# Nanobody substitutions against a Clostridium tagluense DUF3791 protein

The surface this nanobody covers is mostly helical, with a patch of hydrophobic side chains bordered by acidic ones. It belongs to a DUF3791 domain-containing protein from Clostridium tagluense, and the sequence here may be just one domain. All structures are predicted, and every outcome is calculated from those models rather than measured.

Target sequence: MEDRQYFLIWCIEAVKRIKGISGSRVYNKLKECDCLKFIIDNYEVIHSESEEYIVEDIVEFCKNRGVLFK

Starting nanobody: EVQLVESGGGLVQPGGSLRLSCAASGGSSSSNTMGWFRQAPGKEREFVAAIHWDRGRTAYADSVKGRFTISADNSKNTAYLQMNSLKPEDTAVYYCAKGVSFFFDDWGQGTLVTVSS

Here is the predicted structure of the unmutated complex.
Amino acid sequence: MEDRQYFLIWCIEAVKRIKGISGSRVYNKLKECDCLKFIIDNYEVIHSESEEYIVEDIVEFCKNRGVLFK
Amino acid sequence: EVQLVESGGGLVQPGGSLRLSCAASGGSSSSNTMGWFRQAPGKEREFVAAIHWDRGRTAYADSVKGRFTISADNSKNTAYLQMNSLKPEDTAVYYCAKGVSFFFDDWGQGTLVTVSS
């Protein structure tokens, strides 16, 4: 449970660093496409991926739901 | 509407093998990943294996690495789980899942695997 919450925060920071937008904007975009819940629910699959792959996967998931990152 | 149908479960002795299949049908949703999860009685559902067929990436739980192999036939919308060297601890209902980029949003009904002498 705590590991999943720490991972979610780490994902927000990773997207922030790679996409160059504020943490609150990242959070709002992930919330809009329900990605926050999916990150938690799929922690066991995705937490072992590289940072680049994790961000790529998040961006692709959100894009499929109509939420784009600049 | 997407339907996922698992098959191949059954009773097998320790050290034995089974091959599970999961066929997706009826949907028009775009997906590029399939995975297997399992749930033993009284336990939480746990990840087993997943494949991203567009990129050829696979992921496995530590408890099954070297024993289980996931594969997919994209032309048939089907994923397979080859389970070798089965142990009693592998006894569970195995669920197929489908999604985008390892984010799973469609689930099958499950197939029971029992490993017992």

Numbering is sequential along each chain, not an antibody scheme. Initially, the binder's CDR3 lies across the hydrophobic patch, its CDR2 arginines pair with target carboxylates, and framework Phe47 meets target Glu44 and Val45. Each design is compared with the parent sequence, the best one so far.

## F103L and D105G

Together these CDR3 substitutions are predicted to improve binding. Binder Phe103 touches target Phe38, Ile39, Asn42, Ile46, Asp57, Ile58 and Phe61, while leucine keeps Phe38, Asn42, Ile46 and Phe61. Gly105 gives up the aspartate's salt bridge to target Arg65 and only grazes Phe38.

Elsewhere, binder Phe37 gains contact with target Val45, and binder Phe104 with target Asn42. Smaller residues may let the nanobody settle closer, though neither can be credited alone. Both enter the parent sequence.

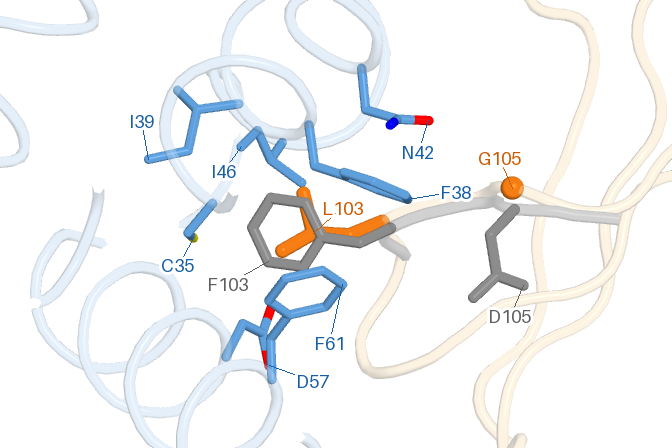
F103L and D105G near target Phe38, Asn42, Ile46 and Phe61, with old side chains gray, new ones orange and target residues blue. Only one of the repeated predictions is pictured each time, with dashes for its possible hydrogen bonds; the discussion ignores those that don't recur across predictions.

## F102Y and L103H

Predicted affinity falls sharply, and neither substitution is kept. In the parent sequence, binder Phe102 rests on target Val45 and Glu49, and Leu103 occupies the hydrophobic patch. The variant has no reliable pose. Burying either a hydroxyl or an imidazole could be costly, but their effects cannot be separated.

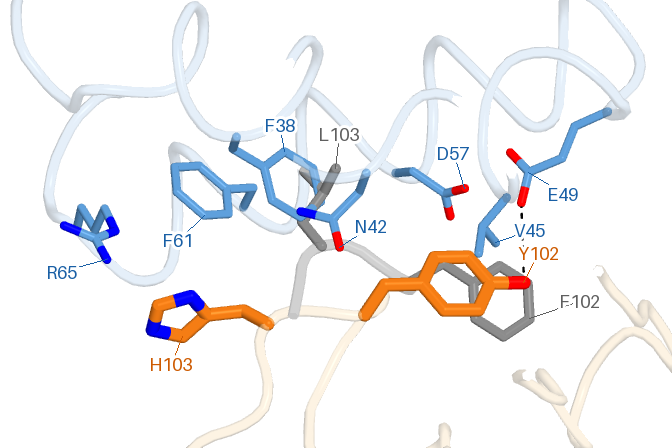
F102Y and L103H with target Phe38, Val45, Glu49 and Phe61.

## S101L

This design is far less likely to bind, by the model, and is discarded. Binder Ser101 sits against target Asp57 and hydrogen-bonds to Glu60. Leucine cannot make that bond and is much bulkier, so crowding may explain why no convincing complex emerges.

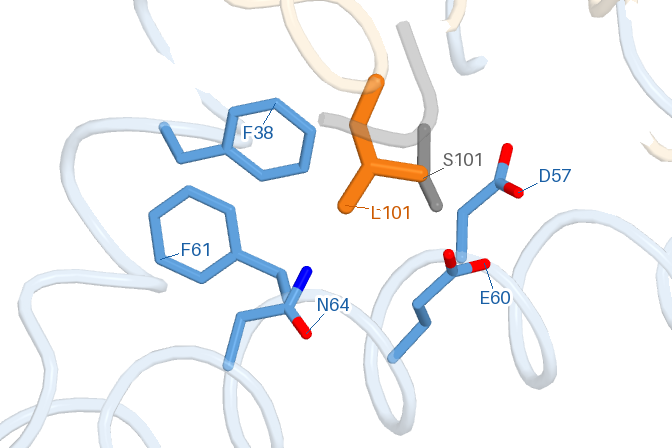
S101L beside target Asp57, Glu60 and Phe61.

## S101D and L103K

The pair is predicted to be strongly deleterious, leaving the parent sequence unchanged. No dependable pose results. Judging from the old contacts, binder Asp101 would face the like charges of target Asp57 and Glu60, while Lys103 would bring a charge between target Phe38 and Phe61. Either could be responsible.

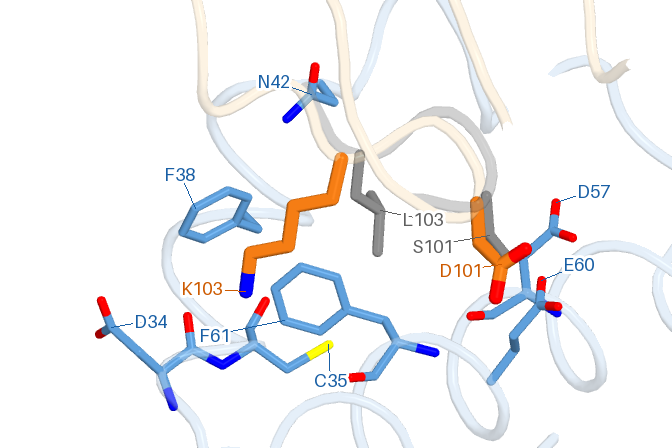
S101D and L103K laid onto the earlier pose, near target Phe38, Asp57, Glu60 and Phe61.

## L103P

With proline here, the nanobody is predicted to bind much worse, so leucine stays. The model cannot place the variant with confidence. Proline probably lacks the reach to fill the space among target Phe38, Ile46 and Phe61, and it also constrains the CDR3 backbone.

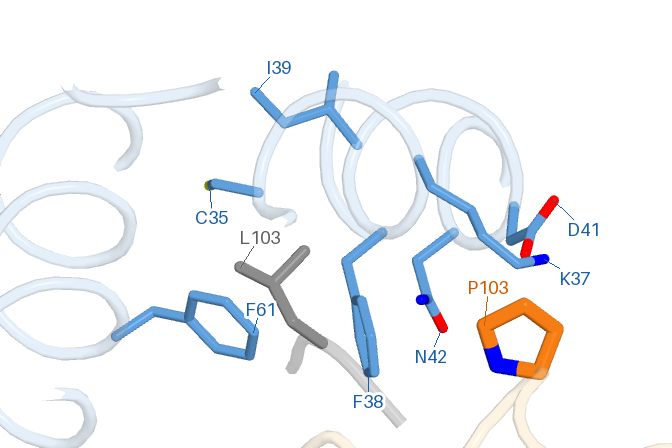
L103P overlaid on the earlier pose, with target Phe38, Ile39, Asn42 and Phe61.

## F104Q

This CDR3 substitution is predicted to impair binding severely and is dropped. Binder Phe104 lies against target Asn42 and Val45 and makes a backbone hydrogen bond to Asn42. Glutamine could in principle keep that bond, so the uncertain pose more likely reflects loss of the ring's packing.

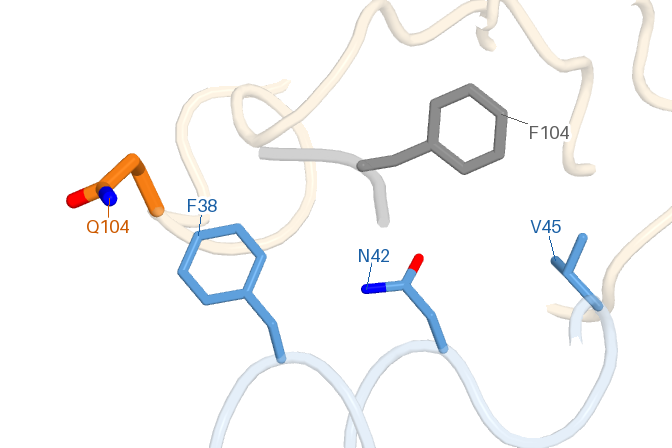
F104Q superimposed on the earlier pose, beside target Phe38, Asn42 and Val45.

## A50V

Predicted affinity drops steeply, and alanine is retained. Binder Ala50, in CDR2, only brushes target Val45, and the valine variant yields no trustworthy complex. So slight a contact explains little, though a branched side chain might crowd neighbouring binder residues.

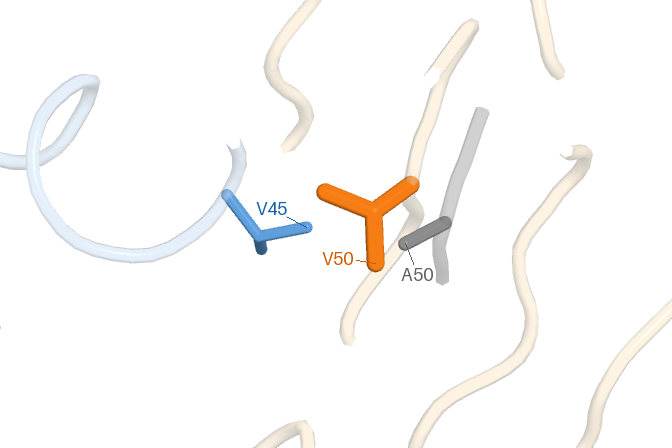
A50V next to target Val45.

## F102G

The design is predicted to bind far worse and is set aside. Glycine removes the binder ring that covers target Val45 and Glu49, and makes CDR3 more flexible. Lost packing or a looser loop could account for the absence of a settled pose.

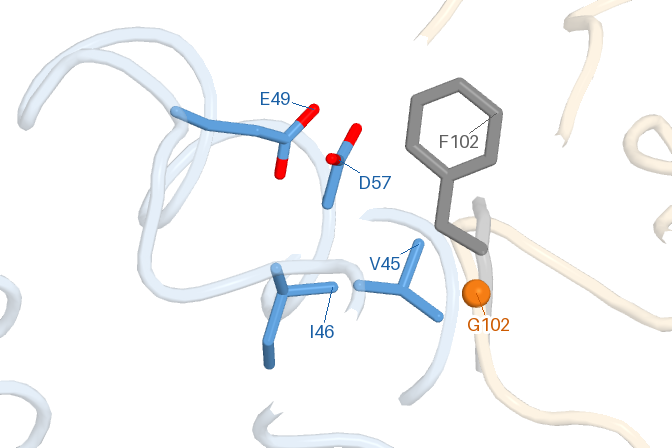
F102G placed on the earlier pose, with target Val45, Ile46, Glu49 and Asp57.

## F104W

Tryptophan is predicted to be highly deleterious, so phenylalanine remains. The binder's contacts with target Asn42 and Val45 give way to an unreliable pose. Since glutamine also fares badly, the site seems to need a nonpolar group of about phenylalanine's size and shape.

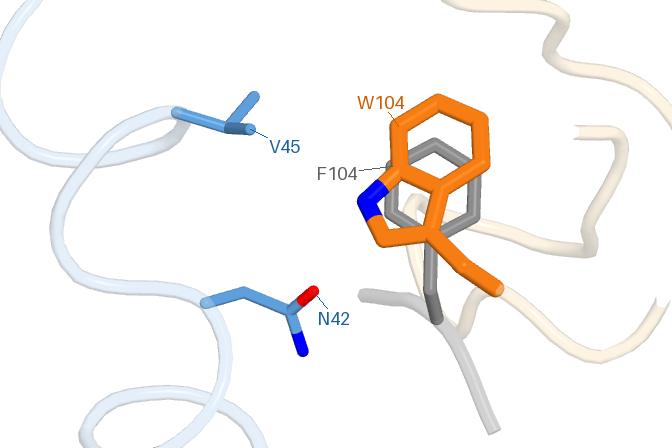
F104W beside target Asn42 and Val45.

## R55K and G105S

By the model, this combination is much less likely to bind, and it is not adopted. In the parent sequence, binder Arg55 forms salt bridges with target Glu56, Asp57 and Glu60, while Gly105 skims target Phe38. Lysine keeps the charge with different geometry, and serine restricts the backbone. With no credible pose, the cause is unresolved.

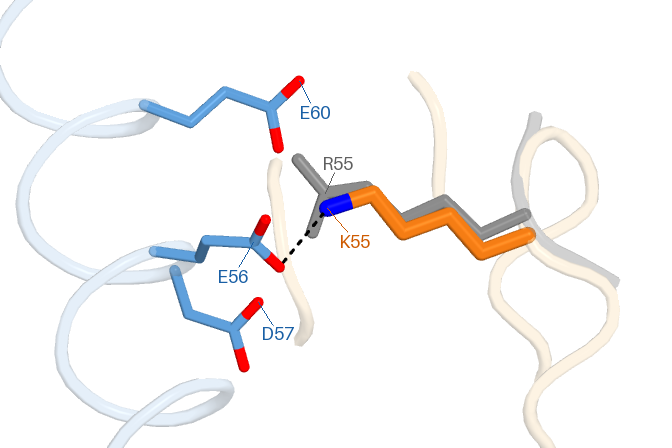
R55K with target Glu56, Asp57 and Glu60.

## V100E

A large fall in predicted affinity rules this substitution out. Binder Val100, in CDR3, nestles against target Glu60, Phe61 and Asn64. Glutamate would put a negative charge beside Glu60 and weaken nonpolar contact with Phe61, plausibly explaining why the complex becomes uncertain.

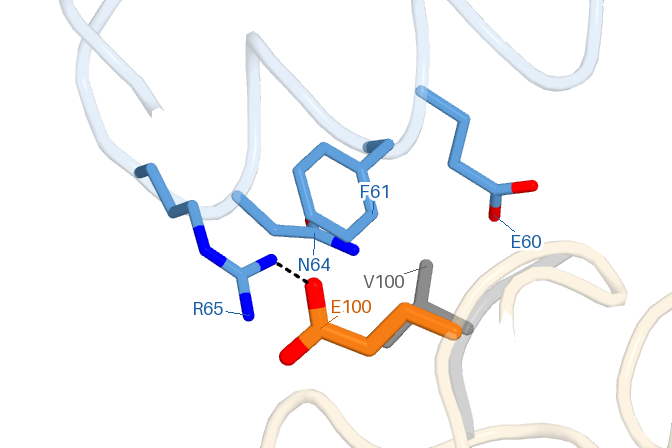
V100E near target Glu60, Phe61, Asn64 and Arg65.

## S101A

Alanine is predicted to be beneficial and joins the parent sequence. Binder residue 101 loses its hydrogen bond to target Glu60 but sits against both Asp57 and Glu60. Binder Arg55 also loses its salt bridge to target Asp57, and binder Phe102 its contact with target Glu49.

These losses do not explain the gain. Taken with the leucine result, it suggests that small size matters more here than a hydroxyl.

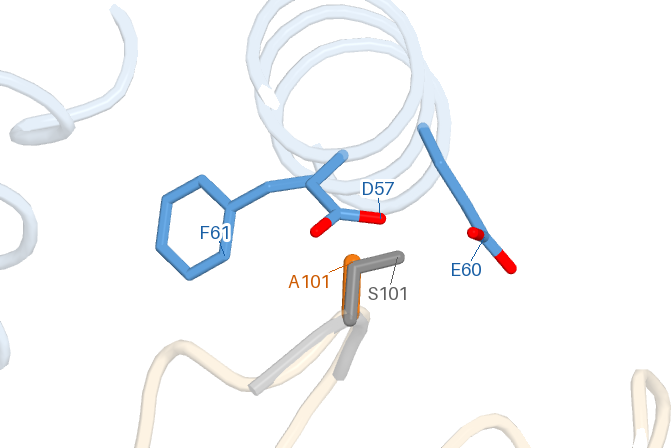
S101A with target Asp57, Glu60 and Phe61.

## R55Q

This substitution is predicted to be neutral, and arginine is kept. Binder Arg55 leans on target Glu56 and forms salt bridges with Glu56 and Glu60, whereas glutamine makes only glancing contact with Glu56. The bridges apparently add little in this background, perhaps because water competes for the charges.

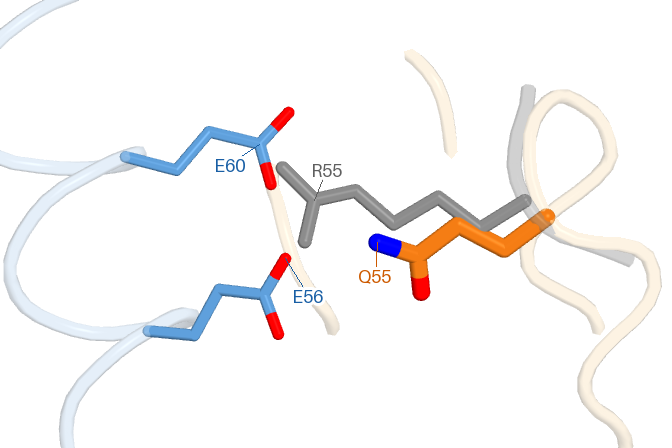
R55Q beside target Glu56 and Glu60.

## A59L

Predicted affinity rises, and Leu59 is carried forward. Binder Ala59, in CDR2, makes no consistent target contact, but leucine reaches target Val45 and Glu49. The longer side chain probably extends the nonpolar cover that binder Phe37, Phe47, Phe102 and Phe104 already give Val45.

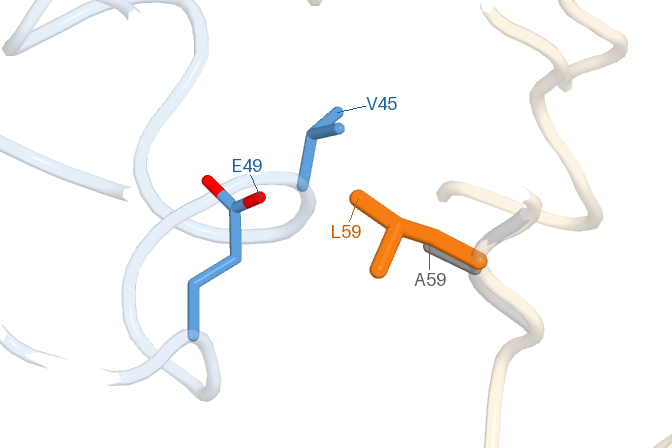
A59L with target Val45 and Glu49.

## R55K

Predicted affinity is essentially unchanged, so the parent sequence keeps arginine. Binder Lys55 preserves the salt bridges to target Glu56 and Glu60, though not the packing against Glu56. This casts suspicion on G105S in the earlier pair. However, that parent sequence had Ser101, Ala59 and an Arg55 bridge to target Asp57, so the comparison is imperfect.

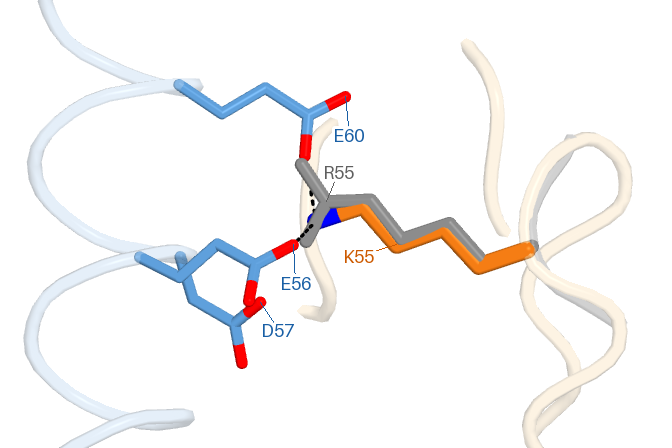
R55K near target Glu56, Asp57 and Glu60.

## V100G

Glycine is predicted to impair binding greatly and is rejected. It removes the binder side chain that meets target Glu60, Phe61 and Asn64, and no well-defined pose remains. Both this and the glutamate result fit a need for nonpolar bulk against Phe61.

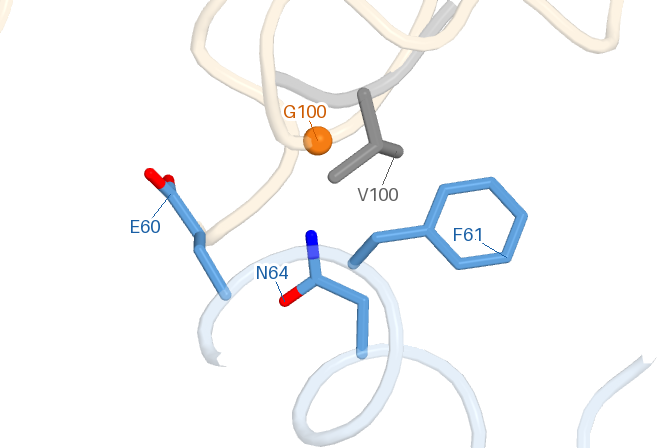
V100G with target Glu60, Phe61 and Asn64.

## L103Q

The nanobody is predicted to bind far worse with glutamine, and leucine is retained. Glutamine is similar in size but would bring a polar amide among target Phe38, Ile46 and Phe61, and its pose is unreliable. Polarity is the likely problem, consistent with the designs containing histidine or lysine here.

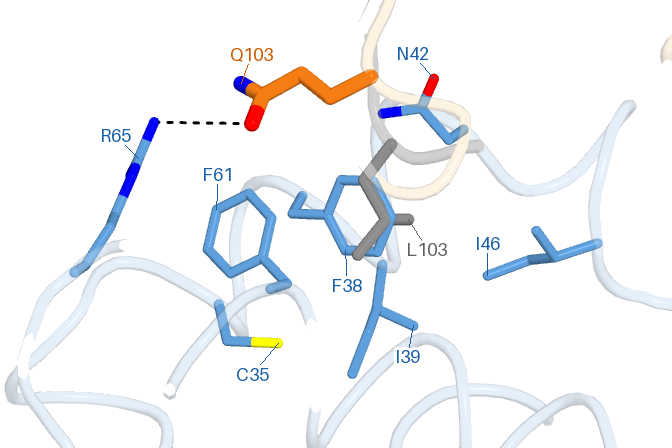
L103Q among target Phe38, Asn42, Ile46 and Phe61.

## The resulting nanobody

The best design combines A59L, S101A, F103L and D105G. It is predicted to bind far better than the starting nanobody, with a confidently modelled interface.

Final sequence: EVQLVESGGGLVQPGGSLRLSCAASGGSSSSNTMGWFRQAPGKEREFVAAIHWDRGRTLYADSVKGRFTISADNSKNTAYLQMNSLKPEDTAVYYCAKGVAFLFGDWGQGTLVTVSS

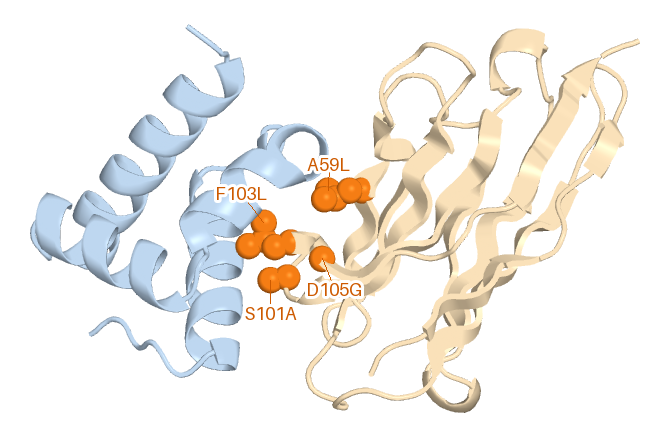
The whole final complex, with the target pale blue, the binder pale orange and side chains that differ from the start as orange spheres.

## What this target wants from a binder

The predictions favor a closely fitted, nonpolar CDR3. That means valine at binder position 100 against target Phe61, alanine at 101 beside target Asp57 and Glu60, and leucine at 103 among target Phe38, Ile46 and Phe61. They also favor phenylalanines at binder positions 102 and 104 and leucine at 59, all around target Val45. Gly105 belongs to the best design, though its own contribution is unknown.

Polar contacts border this core in the model. Binder Asn32 and His52 hydrogen-bond to target Glu60, binder Ser30 to target Asn64, and binder Arg57 pairs with target Glu49 and Asp57, all untested by substitution. Binder position 55 accepts arginine, lysine or glutamine once Ala101 is present.

The predictions argue against enlarging binder residues 50 or 104, putting a bulky residue at 101, or reducing 100 or 102 to glycine. They also disfavor proline at 103 and polar or charged side chains at 100, 103 and 104.